# Matching a nanobody to the charged and nonpolar surface of an HPt domain

A site that mixes carboxylates with exposed hydrophobic side chains poses a chemical dilemma: covering the nonpolar surface is favorable, but stripping water from the neighboring charges is costly. The target here, an HPt domain-containing protein from Chamaesiphon, presented such a site on its helices and a short acidic loop.

Target sequence: MNDLIDIDWEQLHQVSEDDPEFELELLNMLAEDVKVHITDLRQAVIDRDVVAIAHEAHYIKGASANVGIVSITALAKQIEQLAKEQPTANTAPLVEQMEIDLGRLETYLASKN

Starting nanobody: EVQLVESGGGLVQPGRSLTLSCAASGFIDSIVRIGWYRQAPGKQRELVAAIGRPTITYADSVKGRFTISRDNAKNSIYLQMNSLRPEDTALYYCAALMWYEVEPYWGQGTQVTVSS

Co-folded model of the target and the binder:
């Protein structure tokens, strides 16, 4: 189960100051926050709102990178880059993969309860 | 941005108590952890106590003597310091870690001196 999501433990430990209860708190907060923003991102993709796509992807990239969720960070970076450089590109498949990776994070967090 | 203002420091005798206060203002909704750190002369700064959402953490050296609390209506945290010892002498800082930040915001500090 832990092999399903790639966590940058060095980054997470730095932010948490090596407090394991706070680390779980941060990861749960990330999962909840990112879920809301992925919903907004999906709607922006449906609306073909390139500015909103870039905005939401930028937000998700920053949040996930700070806590150390490598796969979601990489997907958000790709979506942001496409929205800025190739605004007609279909980013829906990347959003779908991001939703899958969020589910992997949620499964990991459930295993720690 | 967030501003943090500490108060309540002073000179006290060993065994006595002090209450430190930290008032937060600005974009406080993004604070994910807020707490107290201290730095004695010639030593590295150390965590004393912190409140997350809702995790509470104490340094081993202060467990049972210090209590951190939060008043959300006043956007303030408090550190009740009981049974003070000379080794508690330090500059006490309030610090707030913001969502998406690696480095916390720091107050200017309040001096606590425990001496006969």
């Amino acid at each position: 189960m832990n092999d399903l999501i790639d966590i940058d433990w060095e980054q997470l430990h730095q932010v948490s100051e090596d407090d394991p209860e706070f680390e779980l708190e941060l990861l749960n907060m990330l999962a909840e926050d990112v879920k809301v923003h992925i919903t907004d991102l999906r709607q922006a993709v449906i609306d073909r709102d390139v500015v909103a796509i870039a905005h939401e992807a930028h937000y998700i990239k920053g949040a996930s990178a700070n806590v150390g969720i490598v796969s979601i960070t990489a997907l958000a970076k790709q979506i942001e880059q496409l929205a800025k450089e190739q605004p007609t590109a279909n980013t829906a498949p990347l959003v779908e993969q991001m939703e899958i990776d969020l589910g992997r994070l949620e499964t990991y967090l459930a295993s720690k309860n | 941005e967030v501003q943090l203002v500490e108060s309540g420091g002073g000179l006290v005798q060993p065994g006595r108590s002090l209450t430190l206060s930290c008032a937060a203002s600005g974009f406080i909704d993004s604070i994910v952890r807020i707490g107290w750190y201290r730095q004695a002369p010639g030593k590295q700064r150390e965590l004393v106590a912190a409140i997350g959402r809702p995790t509470i953490t104490y340094a081993d050296s202060v467990k049972g003597r210090f209590t951190i609390s939060r008043d959300n209506a006043k956007n303030s945290i408090y550190l009740q310091m009981n049974s003070l010892r000379p080794e508690d002498t330090a500059l006490y800082y309030c610090a707030a870690l913001m969502w998406y930040e690696v480095e916390p915001y720091w107050g200017q500090g309040t001096q606590v001196t425990v001496s006969s």

All structures and outcomes described here were computed predictions, and none was checked by experiment. Residues are numbered sequentially along each chain, not by an antibody convention. Each trial mutated the incumbent, the best nanobody up to that point, and was compared with it.

## 1. Positions 52, 53 and 54

Three mutations in CDR2, G to D at position 52, R to K at position 53 and P to L at position 54, together scored far below the starting design, which remained the incumbent.

Binder G52 and P54 had only grazed target E25, while R53 hydrogen-bonded to it through the backbone and rested against target M29. The variant could not be placed reliably on the target. An aspartate near E25 may have been repelled, but its effect could not be separated from the others.

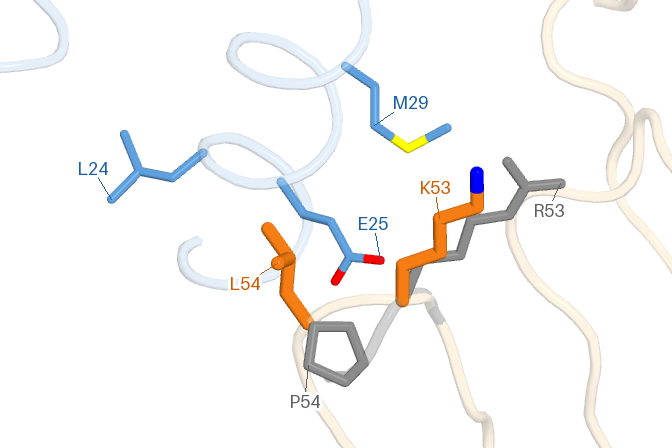
R to K at position 53 and P to L at position 54, with old side chains gray, new ones orange, and target L24, E25 and M29 blue. Throughout, dashed lines are the polar contacts of just the one model drawn; a bond that most other predictions lack is treated as absent in the text.

## 2. Positions 57, 99 and 100

This trial combined T to R at position 57 in CDR2 with W to F at position 99 and Y to L at position 100 in CDR3. It scored above the incumbent and replaced it.

Where T57 had hydrogen-bonded to target D19, R57 lay against that residue and bonded to the backbone of target E17, bringing positive charge to the acidic loop. F99 still touched target M29, L30 and D33, but lacked tryptophan's hydrogen bond to D33 and its reach to V67. L100 preserved packing against target Y59 and A63 and added a backbone hydrogen bond to N66. No single mutation could be credited with the gain.

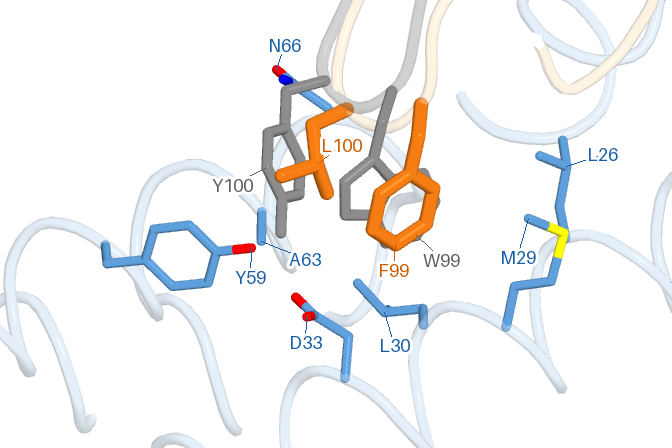
W to F at position 99 and Y to L at position 100, among target M29, L30, D33, Y59, A63 and N66.

## 3. Position 57

With R to E at position 57, the design scored far below the incumbent and was set aside.

Arginine had engaged target E17 and D19, whereas the glutamate variant gave no dependable model of the complex. Repulsion between the new carboxylate and the target's E17, D18 and D19 was the likely cause.

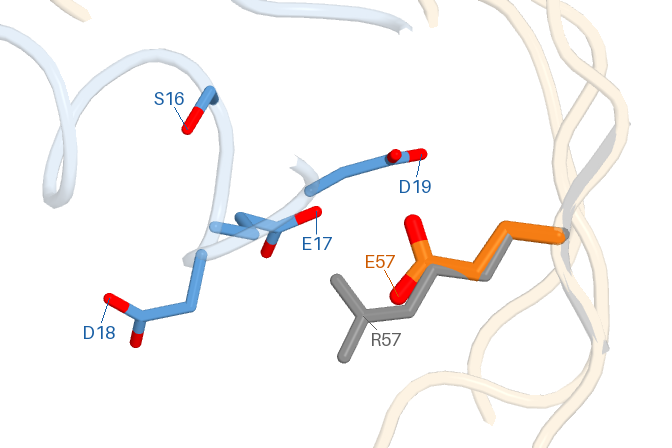
R to E at position 57, beside target S16, E17, D18 and D19.

## 4. Positions 32, 57 and 100

V to L at position 32 in CDR1, R to Y at position 57 and L to S at position 100 jointly scored far below the incumbent.

Binder V32 had touched target F22 and M29, R57 the acidic loop, and L100 target Y59 and A63. The new contacts were too uncertain to read. Lost charge, lost nonpolar surface or crowding by the larger leucine could each have contributed.

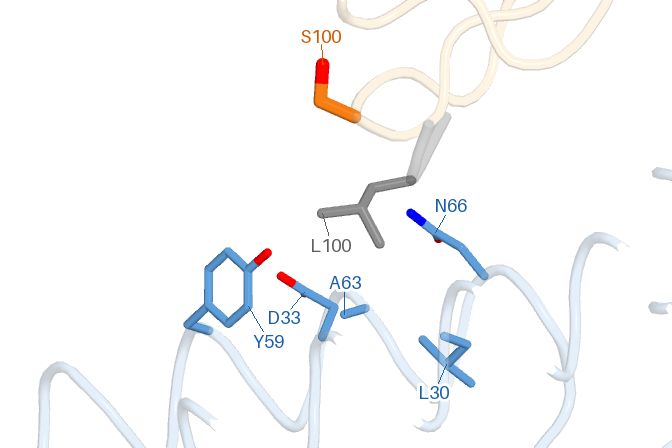
L to S at position 100, near target Y59, A63 and N66.

## 5. Position 101

The mutation E to D at position 101 in CDR3 scored about level with the incumbent and was not retained.

Glutamate had brushed target V15, and aspartate made similarly faint contact with V15 and N66. Shortening so lightly engaged a side chain, with its charge preserved, apparently mattered little.

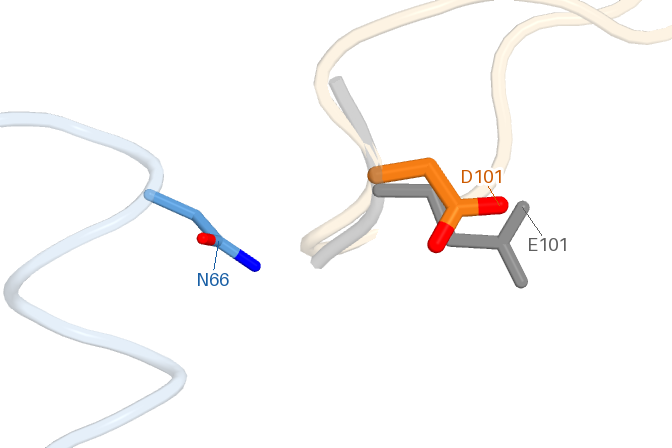
E to D at position 101, with target N66.

## 6. Position 33

Changing R to Q at position 33 in CDR1 gave a variant that scored far below the incumbent.

R33 had formed a salt bridge with target D19 while leaning on target F22, thus meeting both kinds of surface. Glutamine can hydrogen-bond but is shorter and neutral. No trustworthy binding geometry emerged, suggesting that arginine's charge, reach or both helped anchor the nanobody.

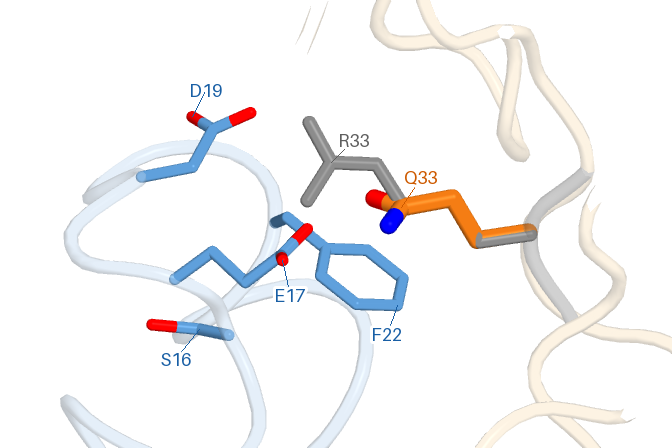
R to Q at position 33, with target S16, E17, D19 and F22.

## 7. Position 99

F to I at position 99 scored below the incumbent, so phenylalanine stayed.

Isoleucine kept contact with target D33 and gained a backbone hydrogen bond to N66, but no longer reached M29 or L30. Binder V102 also lost contact with target V15. Hydrophobicity alone seemed insufficient when a short, branched side chain could not span the patch.

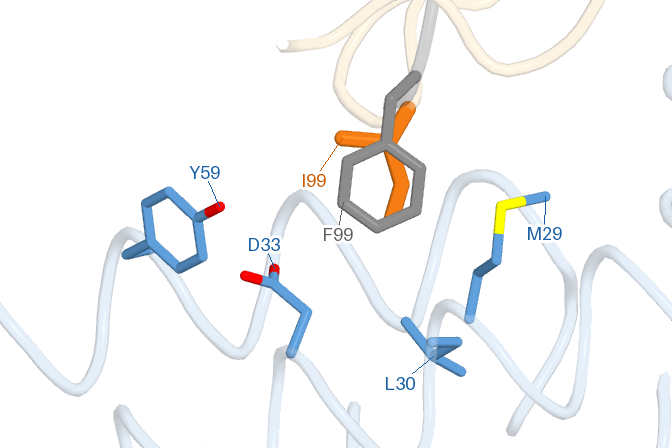
F to I at position 99, facing target M29, L30, D33 and Y59.

## 8. Position 54

A variant carrying P to K at position 54 scored above the incumbent and took its place.

Proline had scarcely met target E25, whereas K54 formed a backbone hydrogen bond to it. Replacing proline restores a backbone NH donor, which plausibly explained the gain. The positive charge may also have suited the acidic surroundings, although no salt bridge appeared.

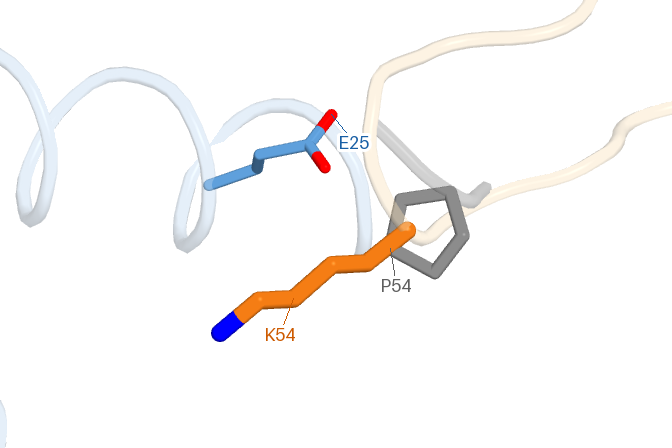
P to K at position 54, beside target E25.

## 9. Positions 33, 53 and 99

R to N at position 33, R to Y at position 53 and F to Y at position 99 were introduced together. The result scored far below the incumbent.

The mutations removed the arginine paired with target D19 and the one lying against M29, and added a hydroxyl to the ring that had touched M29, L30 and D33. The variant's placement was uncertain. Losing R33 was a plausible cause, given trial 6, but was not isolated here.

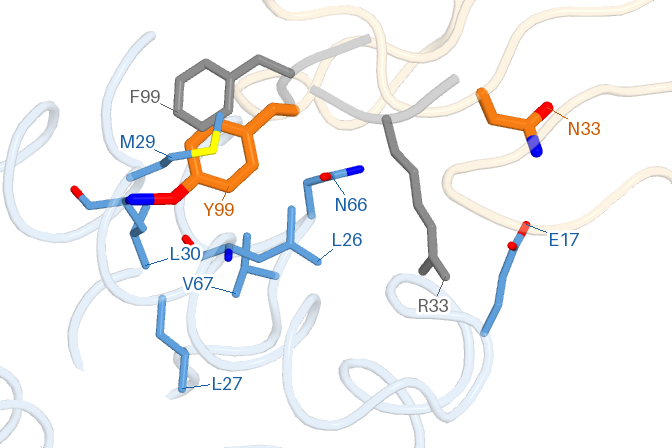
F to Y at position 99 and R to N at position 33, with target residues including E17, M29, L30 and V67.

## 10. Positions 33 and 54

Pairing R to F at position 33 with K to L at position 54 produced a design that scored far below the incumbent.

No credible arrangement of the complex was obtained. Phenylalanine could reproduce neither arginine's salt bridge to target D19 nor its hydrogen bond to the S16 backbone. Leucine could in principle have kept the backbone bond to target E25, so suspicion fell mainly on position 33.

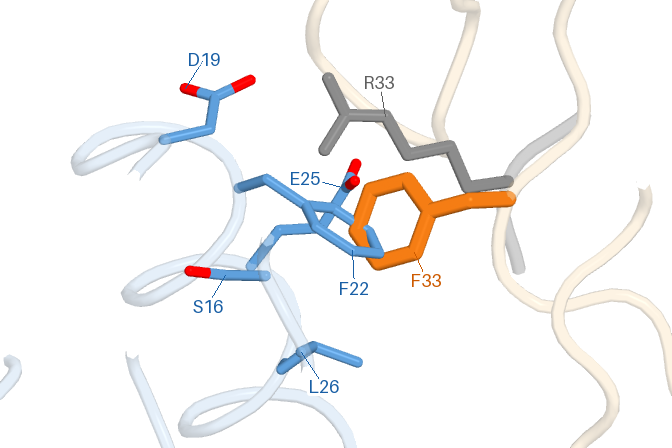
R to F at position 33, near target S16, D19 and F22.

## 11. Position 53

After R to G at position 53, the design scored below the incumbent, and arginine was kept.

The packing against target M29 and the backbone hydrogen bond to E25 both disappeared, leaving glancing contact with F22 and E25. Nearby, binder T55 also lost a hydrogen bond to E25. Glycine may have loosened the loop, since even a backbone contact can depend on the side chain attached.

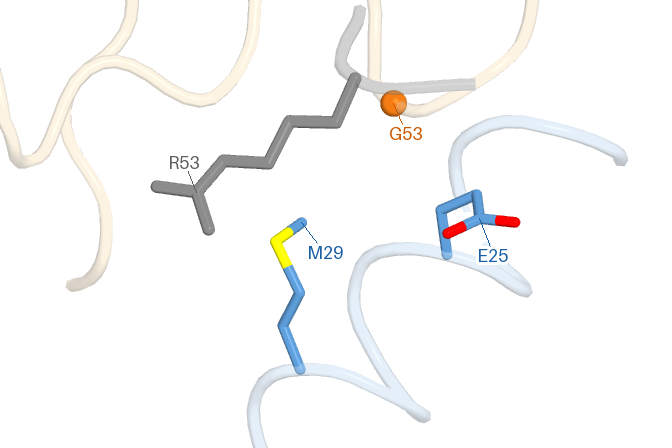
R to G at position 53, with target E25 and M29.

## 12. Position 104

P to R at position 104 in CDR3 scored above the incumbent and was carried forward.

Proline had made no persistent contact. Arginine reached target E17, packing against it and forming a salt bridge, and hydrogen-bonded to the backbone of target V15. These additions apparently outweighed the loss of the bond between binder R33 and the target's S16 backbone.

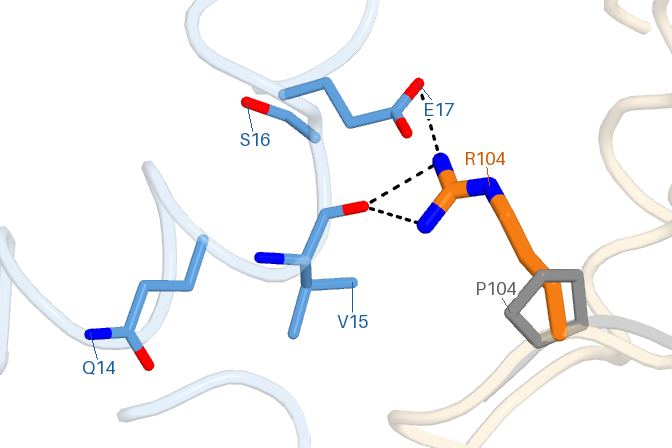
P to R at position 104, alongside target Q14, V15, S16 and E17.

## 13. Position 99

With F to K at position 99, the variant scored roughly even with the incumbent, which stayed in place.

Lysine gave up target M29 and L30, as isoleucine had, but formed a salt bridge with D33. Binder T55 also engaged target E25 more fully. The new interactions seemed to compensate for the lost nonpolar packing.

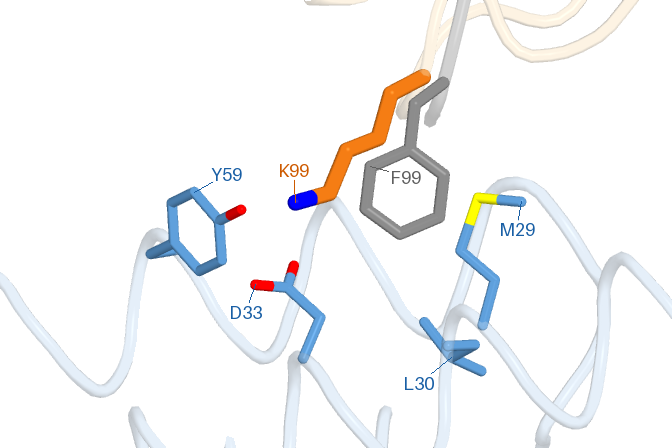
F to K at position 99, facing target M29, L30, D33 and Y59.

## 14. Positions 99 and 100

Together, F to W at position 99 and L to M at position 100 scored above the incumbent, and both were adopted.

Tryptophan, the starting residue, covered target M29, L30, D33 and V67 and hydrogen-bonded to D33, as an indole can through its NH. Methionine retained target Y59 and A63 and added G62, although the backbone bond to N66 was lost. Elsewhere, binder T55 gained contact with target E25, while binder V102 lost target V15 and N66. Broader coverage of the helices probably helped, but neither mutation was tested alone.

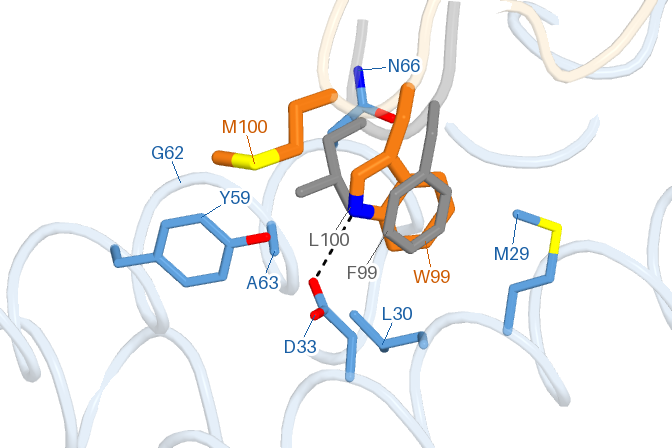
F to W at position 99 and L to M at position 100, among target M29, L30, D33, Y59, G62 and A63.

## 15. Positions 52, 53 and 55

The combination of G to D at position 52, R to Y at position 53 and T to E at position 55 scored far below the incumbent.

D52 touched target F22 but sat close to D19, and E55 approached target E21 instead of hydrogen-bonding to E25. Y53 lay against target E25 and M29, yet positions 53 and 54 both lost their backbone bonds to E25. Like-charge repulsion and broken hydrogen bonds offered a reasonable joint explanation.

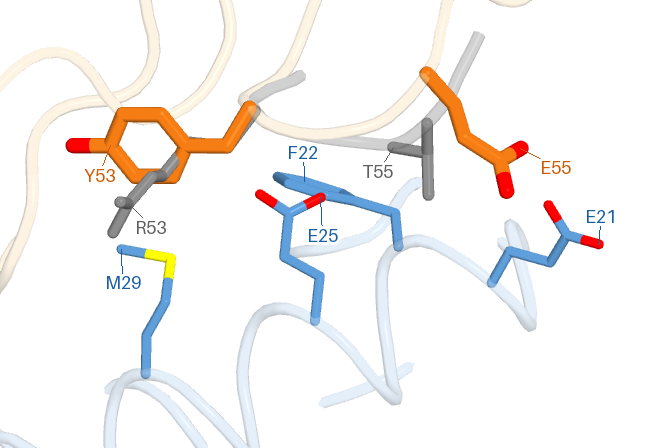
T to E at position 55 and R to Y at position 53, with target E21, F22, E25 and M29.

## 16. Positions 33, 52 and 104

A design with R to K at position 33, G to Y at position 52 and R to S at position 104 scored far below the incumbent.

Its binding mode was unresolved. Serine could not replace the salt bridge to target E17, lysine might have fitted target D19 and F22 less well despite its charge, and tyrosine might have crowded target E25. The trial did not distinguish these possibilities.

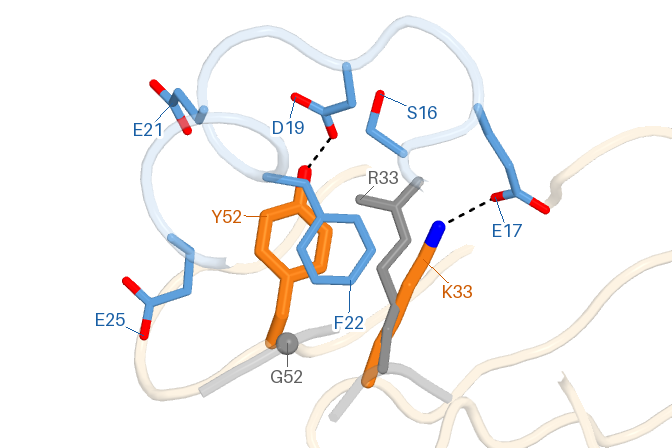
R to K at position 33 and G to Y at position 52, near target E17, D19, F22 and E25.

## 17. Position 55

T to S at position 55 scored on a par with the incumbent, and threonine remained.

Serine preserved the hydrogen bonds to target E25 and the contact with E21, losing only the packing against E25. The hydroxyl and backbone therefore seemed more important than threonine's methyl group.

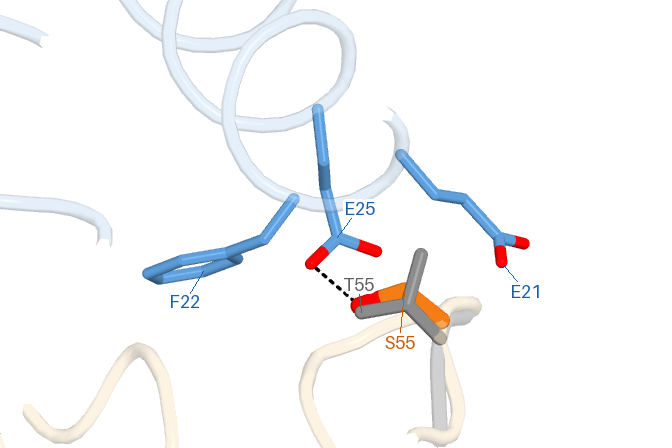
T to S at position 55, beside target E21, F22 and E25.

## The resulting design

The best design was that of trial 14, which scored far above the start and had a confidently predicted interface. Its net mutations were P to K at position 54, T to R at position 57, Y to M at position 100 and P to R at position 104.

Final sequence: EVQLVESGGGLVQPGRSLTLSCAASGFIDSIVRIGWYRQAPGKQRELVAAIGRKTIRYADSVKGRFTISRDNAKNSIYLQMNSLRPEDTALYYCAALMWMEVERYWGQGTQVTVSS

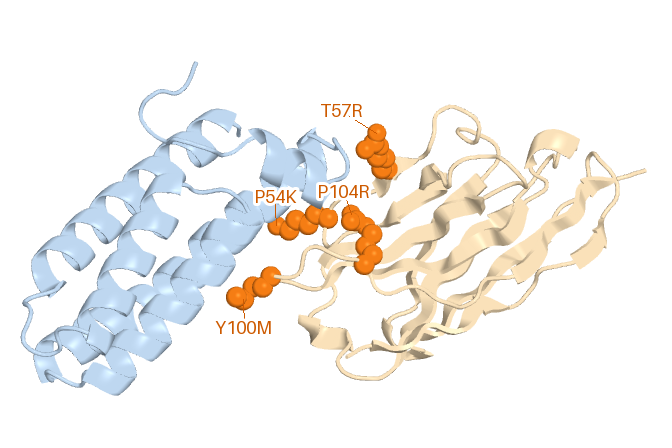
The whole final complex, with the target pale blue, the binder pale orange and side chains that differ from the start as orange spheres.

## What the target asked of a binder

At the target's acidic loop, the predictions favored arginines: binder R33 paired with D19, R104 paired with E17, and R57 bonded to the loop backbone. Binder Y37 in the framework and L97 in CDR3, never varied, added contacts with target E17 and F22, respectively.

Around target E25, they favored a CDR2 that offered backbone hydrogen bonds, with arginine over glycine at position 53, lysine over proline at 54, and a small hydroxyl side chain at 55. On the nonpolar helical surface, the preferred pair was binder W99, spanning target M29, L30 and V67 while bonding to D33, and M100, lying against target Y59, G62 and A63.

The predictions argued against replacing R33, against a short nonpolar side chain at position 99, and against new carboxylates in CDR2, a penalty isolated at position 57 and suggested by combined mutations at 52 and 55.